Nanobody mutants against a HicA family toxin

The target was a HicA family toxin from a type II toxin-antitoxin system of Actinomycetes, possibly a single domain of the protein.

Target sequence: MDAMTAPAILADQLAERGLHVTNRGDHTVTVINPLRPHVGETVTDQGGRYITDYGYAIGVHGDEQATADRVAYLLGLPRPRLPRQPTHPEVAA

Starting nanobody: QVQLVQSGGGLVQAGGSLRLSCAASVRISDNYLMGWYRQAPGKQRELVADIDPDGTTGYADSGKGRFTISRDNAKNTVYLQMNRLKPEDTAVYYCHAVKRLNVGNDAWGQGTQVTVSS

This is the structural model for those sequences.
Amino acid sequence: MDAMTAPAILADQLAERGLHVTNRGDHTVTVINPLRPHVGETVTDQGGRYITDYGYAIGVHGDEQATADRVAYLLGLPRPRLPRQPTHPEVAA
Amino acid sequence: QVQLVQSGGGLVQAGGSLRLSCAASVRISDNYLMGWYRQAPGKQRELVADIDPDGTTGYADSGKGRFTISRDNAKNTVYLQMNRLKPEDTAVYYCHAVKRLNVGNDAWGQGTQVTVSS
């Protein structure tokens, strides 16, 4: 009933692209491409940012579509040439 | 192993412009996501902009509308044009490359200081 959390929003965006996603409910999202199962990424939601296992912020809250496109591209999916829609912090209805 | 050599930083007054350059040792048209990250004191290195081999770009909100990433495949070089610079843009800027499907083998440039004075 409440607005989705930032890591849940990112997980949903990644899953829409056909990736296998584990949202641990503790700010961490693990994602793999099922067609390339040896390739994966783990992203931790920290301080309004999505931090890779390699210590840099690949995205921020409110930019989950672009963040998911970037992650999916690295995991072997194509990157769309047109932005989907601007993403803003979720507002509870 | 990818080597990235940067140029173009420096000191500039607020409202000014700088262009950063990054020359790569590998063909950047080959499955590399190229980009620019920045690190201010006490903060994590964070995305500013990236560009893929097809020319599709992405921008962080902090520089959107002011910063433009581009590539010149003939020169094997990626650029960041930064306009209307603000003191908040002061940071060390790093060129970044990662090959698709090879996450974790990221390459970084040496870093260049950008300082924006008020």

The site spanned a target helix bearing R70, Y73 and L74, the loop after it from G76 to R79, and neighbouring residues including R36, R49, Y54 and Y56. Numbering runs sequentially along each chain, without an antibody scheme. All structures and outcomes were computed, with each predicted complex judged at its interface, and nothing was measured. Every mutant was made from and compared with the template, meaning the best nanobody so far.

1. N31→F/D54→T/R100→L ranked far lower, and no reliable complex was predicted. N31 in CDR1 and D54 in CDR2 had only grazed the target. R100 in CDR3 had lain against target Y73, L74 and G76 and hydrogen-bonded to the backbone of Y73, G76 and L77. Leucine has neither the charge nor the side-chain donors for this, making it the likeliest cause, although the three mutations were not separated.

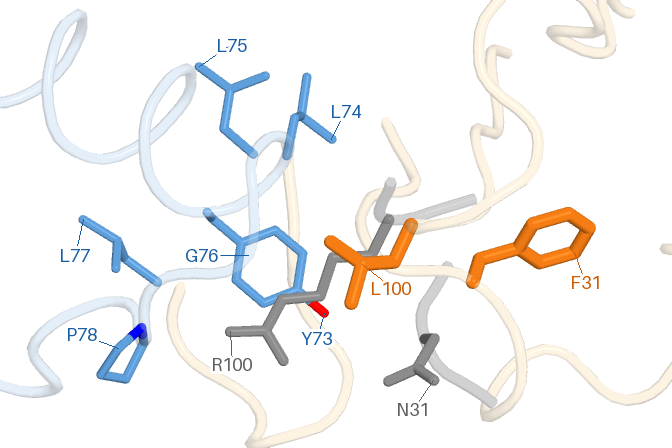
R100→L and N31→F, overlaid on the template's pose near target Y73 to P78, with old side chains gray, new ones orange and target residues blue. In every panel, a dashed line is a polar contact in that particular model; the text counts only contacts that most of the models share.

2. R100→E alone was predicted to impair binding severely, again leaving no dependable pose. The arginine had reached the end of the target helix, where exposed backbone carbonyls generally favor a positive group. A carboxylate would probably be repelled there.

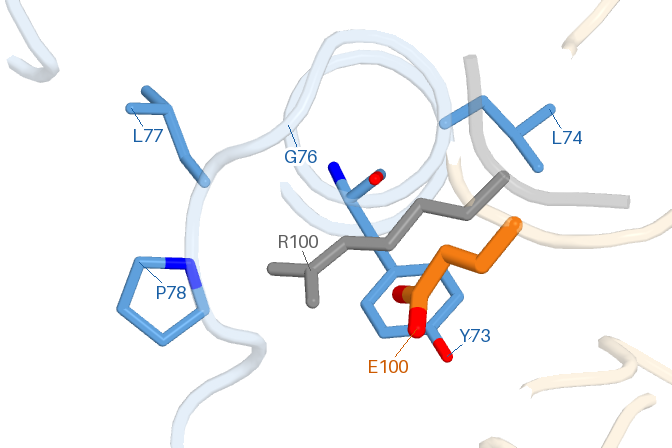
R100→E, overlaid on the template's pose beside target Y73, L74, G76 and L77.

3. V98→F was far inferior by the score. This CDR3 valine had rested on target L74, and the phenylalanine mutant could not be placed with confidence. Both side chains are hydrophobic, so the ring was probably too large for the space.

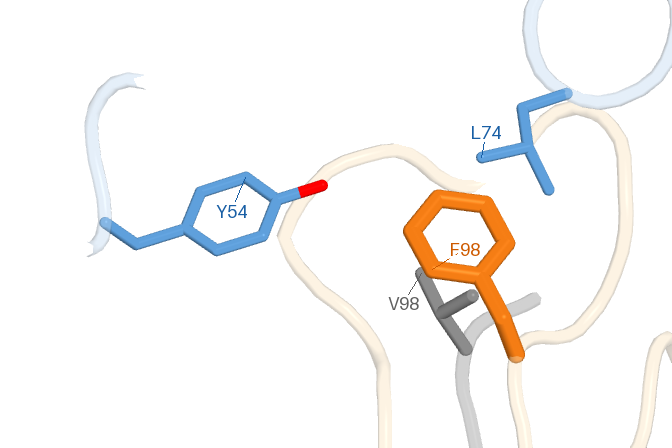
V98→F with target Y54 and L74.

4. G104→S strengthened the modelled interaction and became the template. The CDR3 glycine had hardly reached target Y54, whereas serine packed against it, plausibly by giving the ring a side chain to rest on. Elsewhere, framework Y37 gained a hydrogen bond to the backbone of target A57, while binder R45 lost its backbone bond to A57 and binder D106 lost its bond to target Y56.

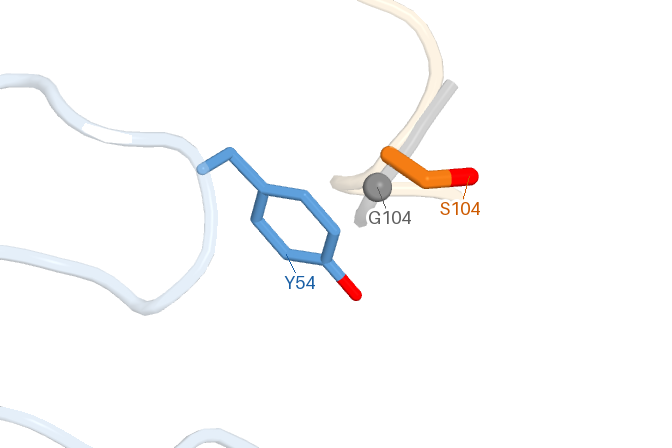
G104→S beside target Y54.

5. G58→M/H96→L/V103→W had a strongly negative predicted effect and gave no trustworthy pose. G58 in CDR2 had sat at the fringe of target R70 and R79. In CDR3, H96 had leaned on target Y56, and V103 on target Y54 and L74. Tryptophan or methionine may have crowded the interface, but no mutation could be singled out.

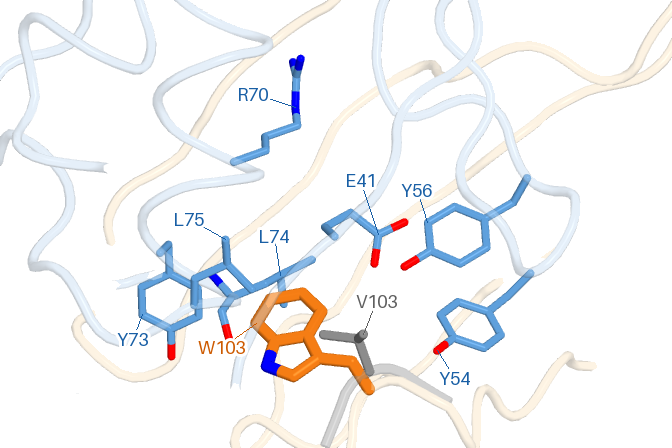
V103→W, overlaid on the template's pose among target Y54, Y56, Y73 and L74.

6. T57→V/Y59→M/R100→D ranked much lower, with no convincing complex. The CDR2 residues had been peripheral, T57 near target R79 and Y59 near target D63 and R70. Aspartate at 100 brought a negative charge to the helix end, as glutamate had in mutant 2, which was probably enough to account for the result.

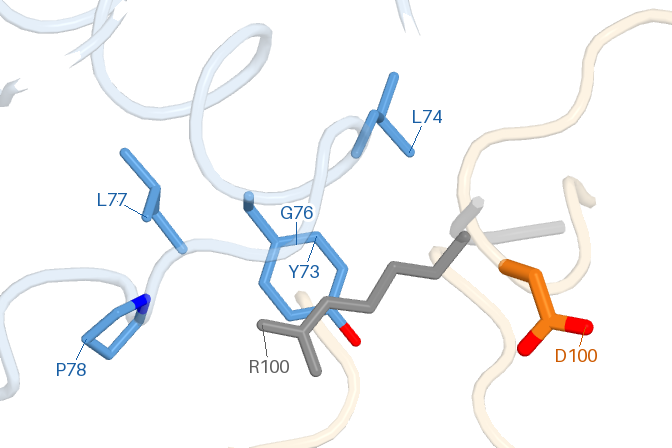
R100→D, overlaid on the template's pose near target Y73, L74, G76 and L77.

7. R100→K left the predicted binding essentially unchanged, and the template kept arginine. Lysine still lay along target Y73, L74 and G76, but without the hydrogen bonds to the backbone. This suggested that a long, positively charged side chain mattered more than those particular bonds.

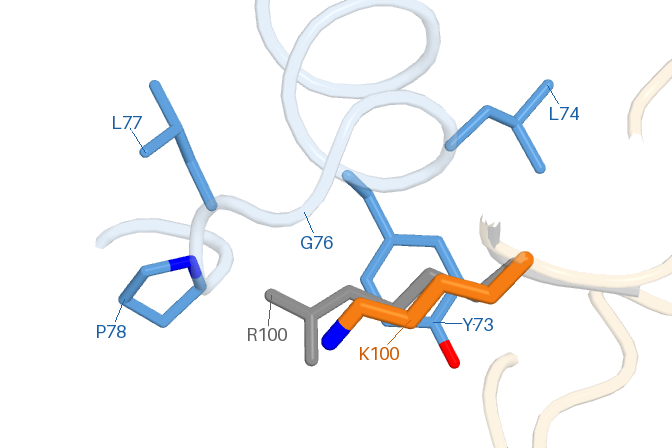
R100→K with target Y73, L74, G76 and L77.

8. L33→H/D50→E/L101→S was predicted to impair binding greatly, and its pose was uncertain. L33 in CDR1 had covered target Y73 and L74, while D50 in CDR2 had formed salt bridges with target R70 and R79. L101 in CDR3 had packed against target R36, L75 and G76. Two hydrophobic contacts turned polar as the acid grew longer, and any of these changes could have contributed.

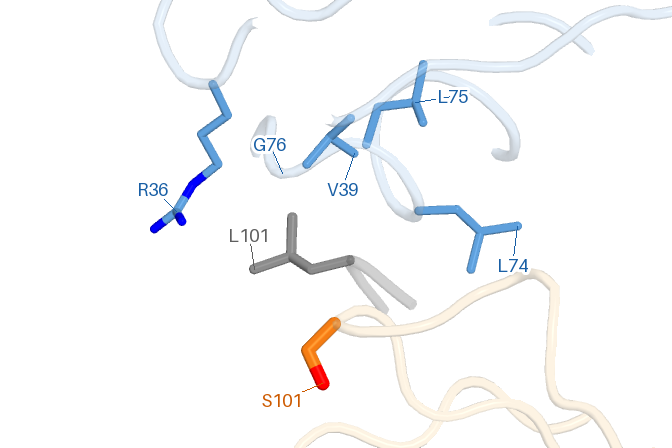
L101→S, overlaid on the template's pose near target R36, V39, L75 and G76.

9. L101→G weakened the modelled interaction. Glycine preserved the backbone-to-backbone hydrogen bond with target L74 but gave up the packing against target R36, L75 and G76. The leucine side chain therefore appeared useful, although the complex could still be modelled without it.

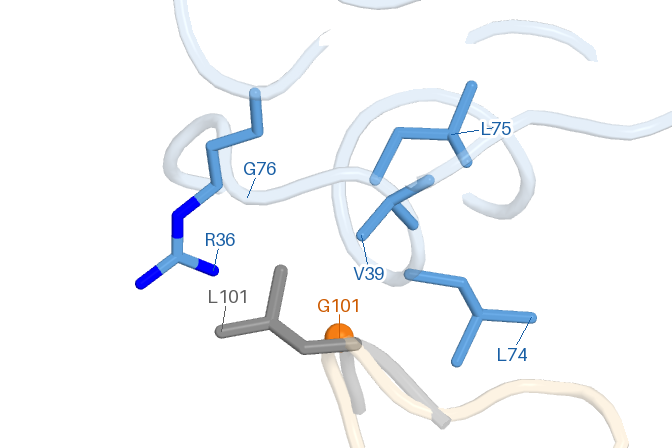
L101→G with target R36, V39, L74, L75 and G76.

10. With L101→F/V103→K/D106→Y, all in CDR3, the predicted effect was strongly negative. F101 kept the leucine's contacts and added target V39. K103 formed a salt bridge with target D53 and a hydrogen bond to the backbone of target G40, but no longer covered target L74. Y106 packed on target Y54 and bonded to its backbone, where the aspartate had only brushed target Y56. Meanwhile, binder S104 lost target Y54 and framework W108 lost target Y56. The new polar contacts apparently did not repay the lost packing, though the cost could not be assigned to one mutation.

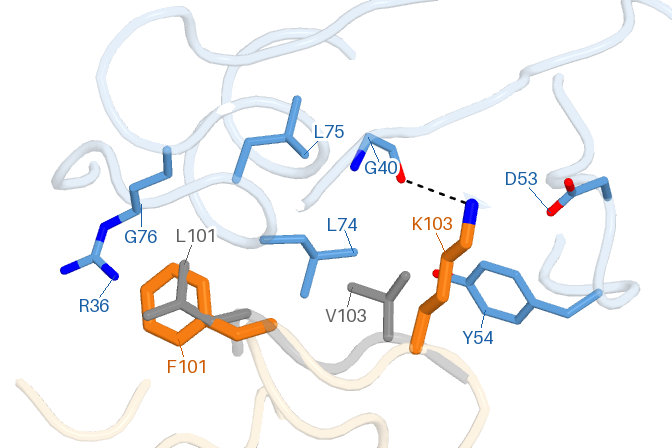
L101→F and V103→K with target R36, G40, D53, Y54 and L74.

11. D52→N ranked far below the template. This CDR2 residue packed on target Y73 both before and after, but binder L33 lost its contact with Y73 and binder D50 lost its salt bridge to target R79. Removing a negative charge near the target's arginines, with no new contact in return, may have been responsible. The contacts did not fully explain so large a drop.

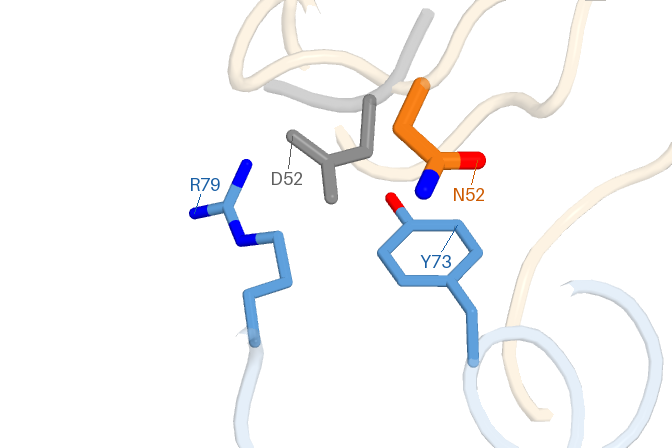
D52→N beside target Y73 and R79.

12. V98→I was inferior by the score. Isoleucine touched target L74 just as valine had, but the hydrogen bond to the backbone of target A57 passed from binder Y37 back to binder R45. Taken with mutant 3, this suggested a tight space in which even one added carbon shifted the fit.

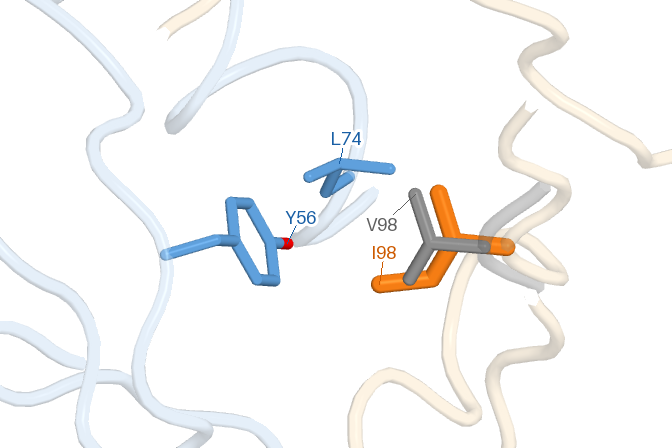
V98→I with target Y56 and L74.

13. D52→Y/L101→F/S104→H was predicted to improve binding, and all three mutations entered the template. Y52 kept the contact with target Y73, extended it to target R70 and R79, and hydrogen-bonded to the backbone of R70. F101 and H104 reproduced the contacts of the residues they replaced. Binder D54 gained a salt bridge to target R79, while the L33 and D50 contacts lost in mutant 11 were lost here too. Unlike asparagine, tyrosine offered a broad ring for the arginines to lie against, which may have compensated, but its share of the gain was not isolated.

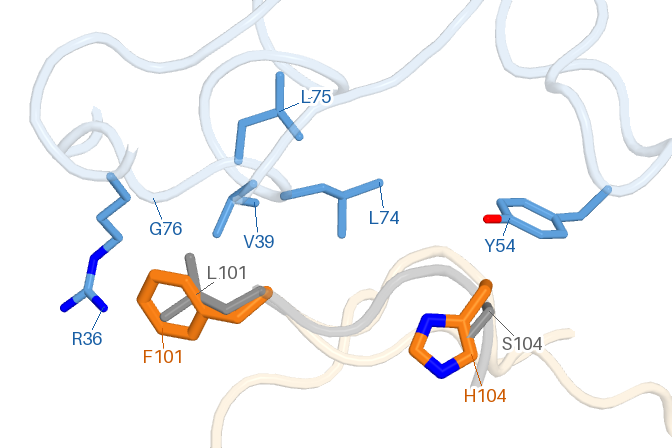
L101→F and S104→H with target R36, Y54, L74, L75 and G76.

14. R100→V made the modelled interaction much weaker, and no pose was well supported. Short, uncharged valine could presumably neither span target Y73, L74 and G76 nor complement the carbonyls at the helix end, as arginine and lysine could.

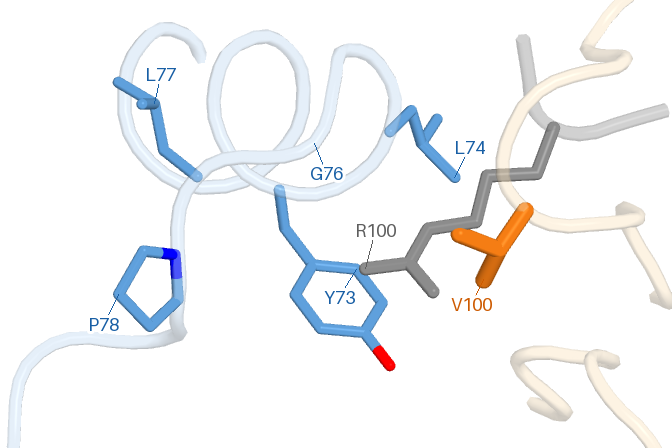
R100→V with target Y73, L74, G76 and L77.

15. D106→T had a positive predicted effect and was carried forward. Both side chains packed against target Y56 in these models. With threonine, binder V98 also reached Y56 and binder Y37 packed on target A57, although binder F101 lost touch with target L75. A small neutral residue with a methyl group probably suited the aromatic surface better than a carboxylate did.

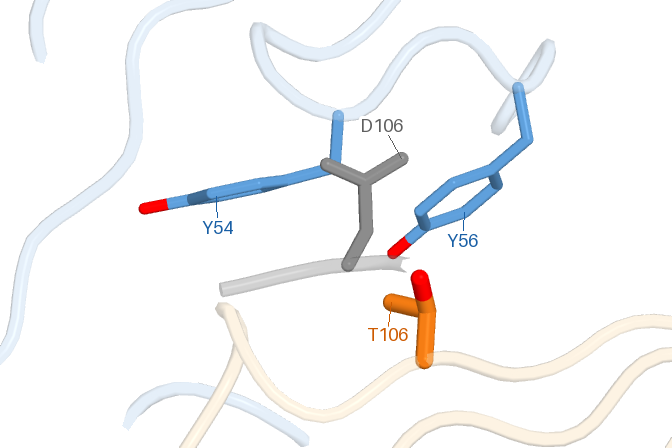
D106→T beside target Y54 and Y56.

16. L33→V was predicted to impair binding sharply. In this template the CDR1 leucine lay on target R70 and L74, whereas valine met Y73 and L74. Binder D50 stopped packing on R70, binder Y52 lost its hydrogen bond to that residue's backbone, and binder Y37 lost its packing on target A57. Framework Q44 gained a hydrogen bond to target R49. Leucine's extra reach seemed to support the whole cluster around R70.

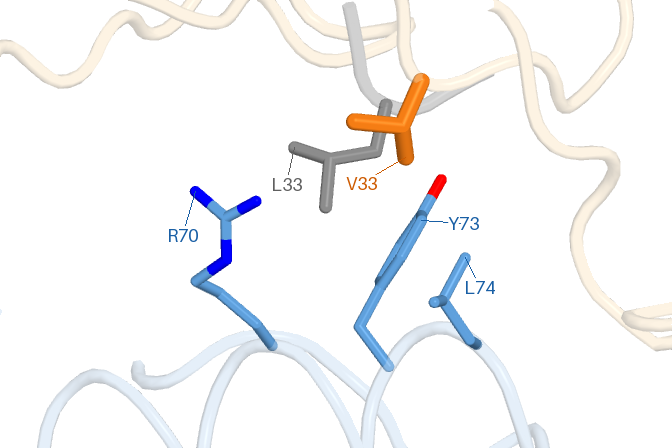
L33→V with target R70, Y73 and L74.

17. N31→D ranked about level with the template and was not kept. Either residue only skimmed target Y73, so the added charge probably had little to act on. New hydrogen bonds from framework Q44 and the R45 backbone to target R49 brought no clear benefit.

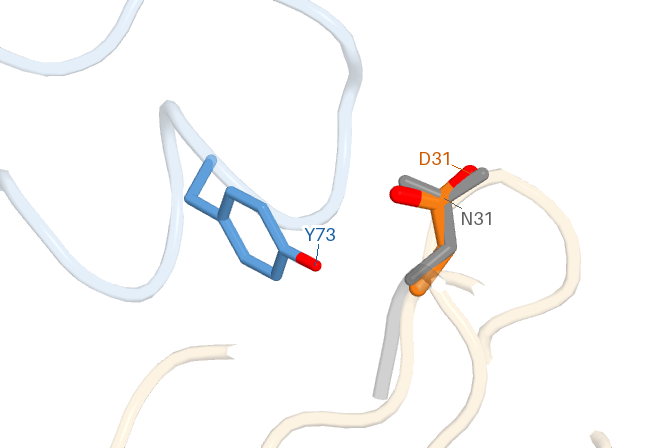
N31→D near target Y73.

18. D50→R/P53→V/F101→G was much inferior by the score and yielded no credible complex. Binder D50 had paired with target R70, so arginine would have set like charges together. P53 in CDR2 had rested on target Y73, and F101 on target R36 and G76. Glycine at 101 had already been costly in mutant 9, and the charge reversal plausibly added to the loss, though it was never tested alone.

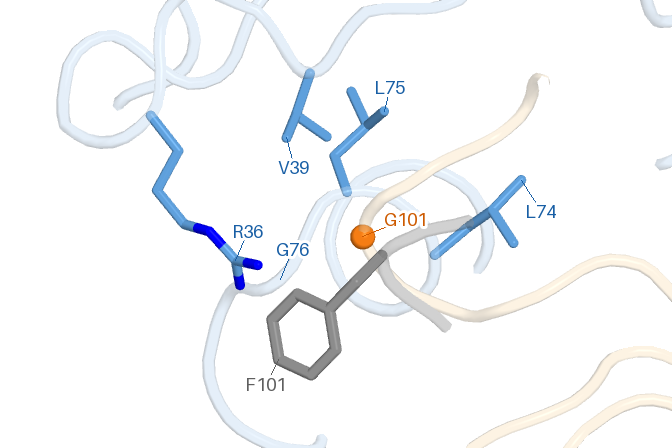
F101→G with target R36, V39, L74, L75 and G76.

19. R100→T weakened the modelled interaction greatly. Threonine still touched target Y73 and L74, but lost target G76 and the hydrogen bonds to the backbone of Y73 and L77. A new bond from binder Q44 to target R49 did not make up for this. A hydroxyl on a short side chain appeared to be no substitute for length and positive charge.

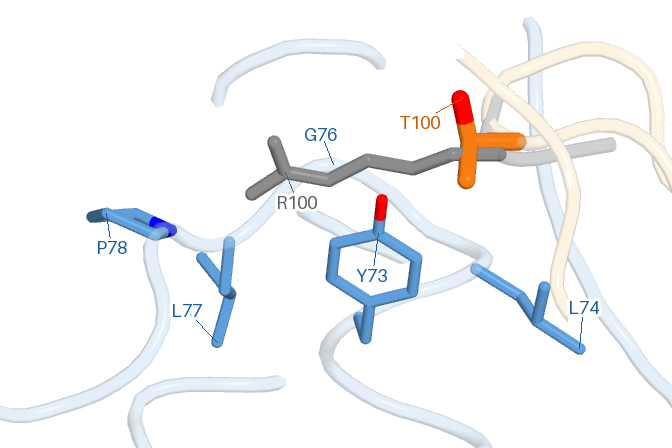
R100→T with target Y73, L74, G76 and L77.

The best design overall was mutant 15, which differed from the start by D52→Y/L101→F/G104→H/D106→T. It ranked far higher than the starting nanobody, and its interface was predicted with confidence.

Final sequence: QVQLVQSGGGLVQAGGSLRLSCAASVRISDNYLMGWYRQAPGKQRELVADIYPDGTTGYADSGKGRFTISRDNAKNTVYLQMNRLKPEDTAVYYCHAVKRFNVHNTAWGQGTQVTVSS

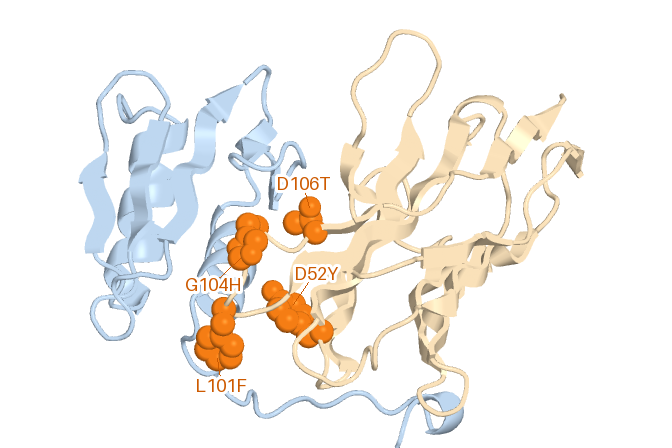
The final complex, with the target pale blue, the binder pale orange and the side chains that differ from the start as orange spheres.

At the end of the target helix, around Y73 to L77, the predictions favored a long, positive side chain at binder position 100. Arginine and lysine served about equally, while every mutant with an acidic or neutral residue there ranked far lower. Around target L74, they favored closely fitted hydrophobic residues: valine at 98 rather than anything larger, and leucine at 33 rather than the shorter valine. Position 101 did best with leucine or phenylalanine against target R36 and G76. Valine remained at 103, where lysine and tryptophan appeared only in poorly ranked combinations.

Facing target R70 and R79, the favored arrangement had binder aspartates at 50 and 54, with tyrosine at 52 lying against both arginines. Target Y54 was best met by a side chain at 104, serine or histidine, and target Y56 by threonine at 106 alongside binder Y37, H96, V98 and W108. Overall, the predictions argued against losing the positive charge at 100, crowding 98, trimming 33 or 101, and neutralizing 52 without adding contact surface.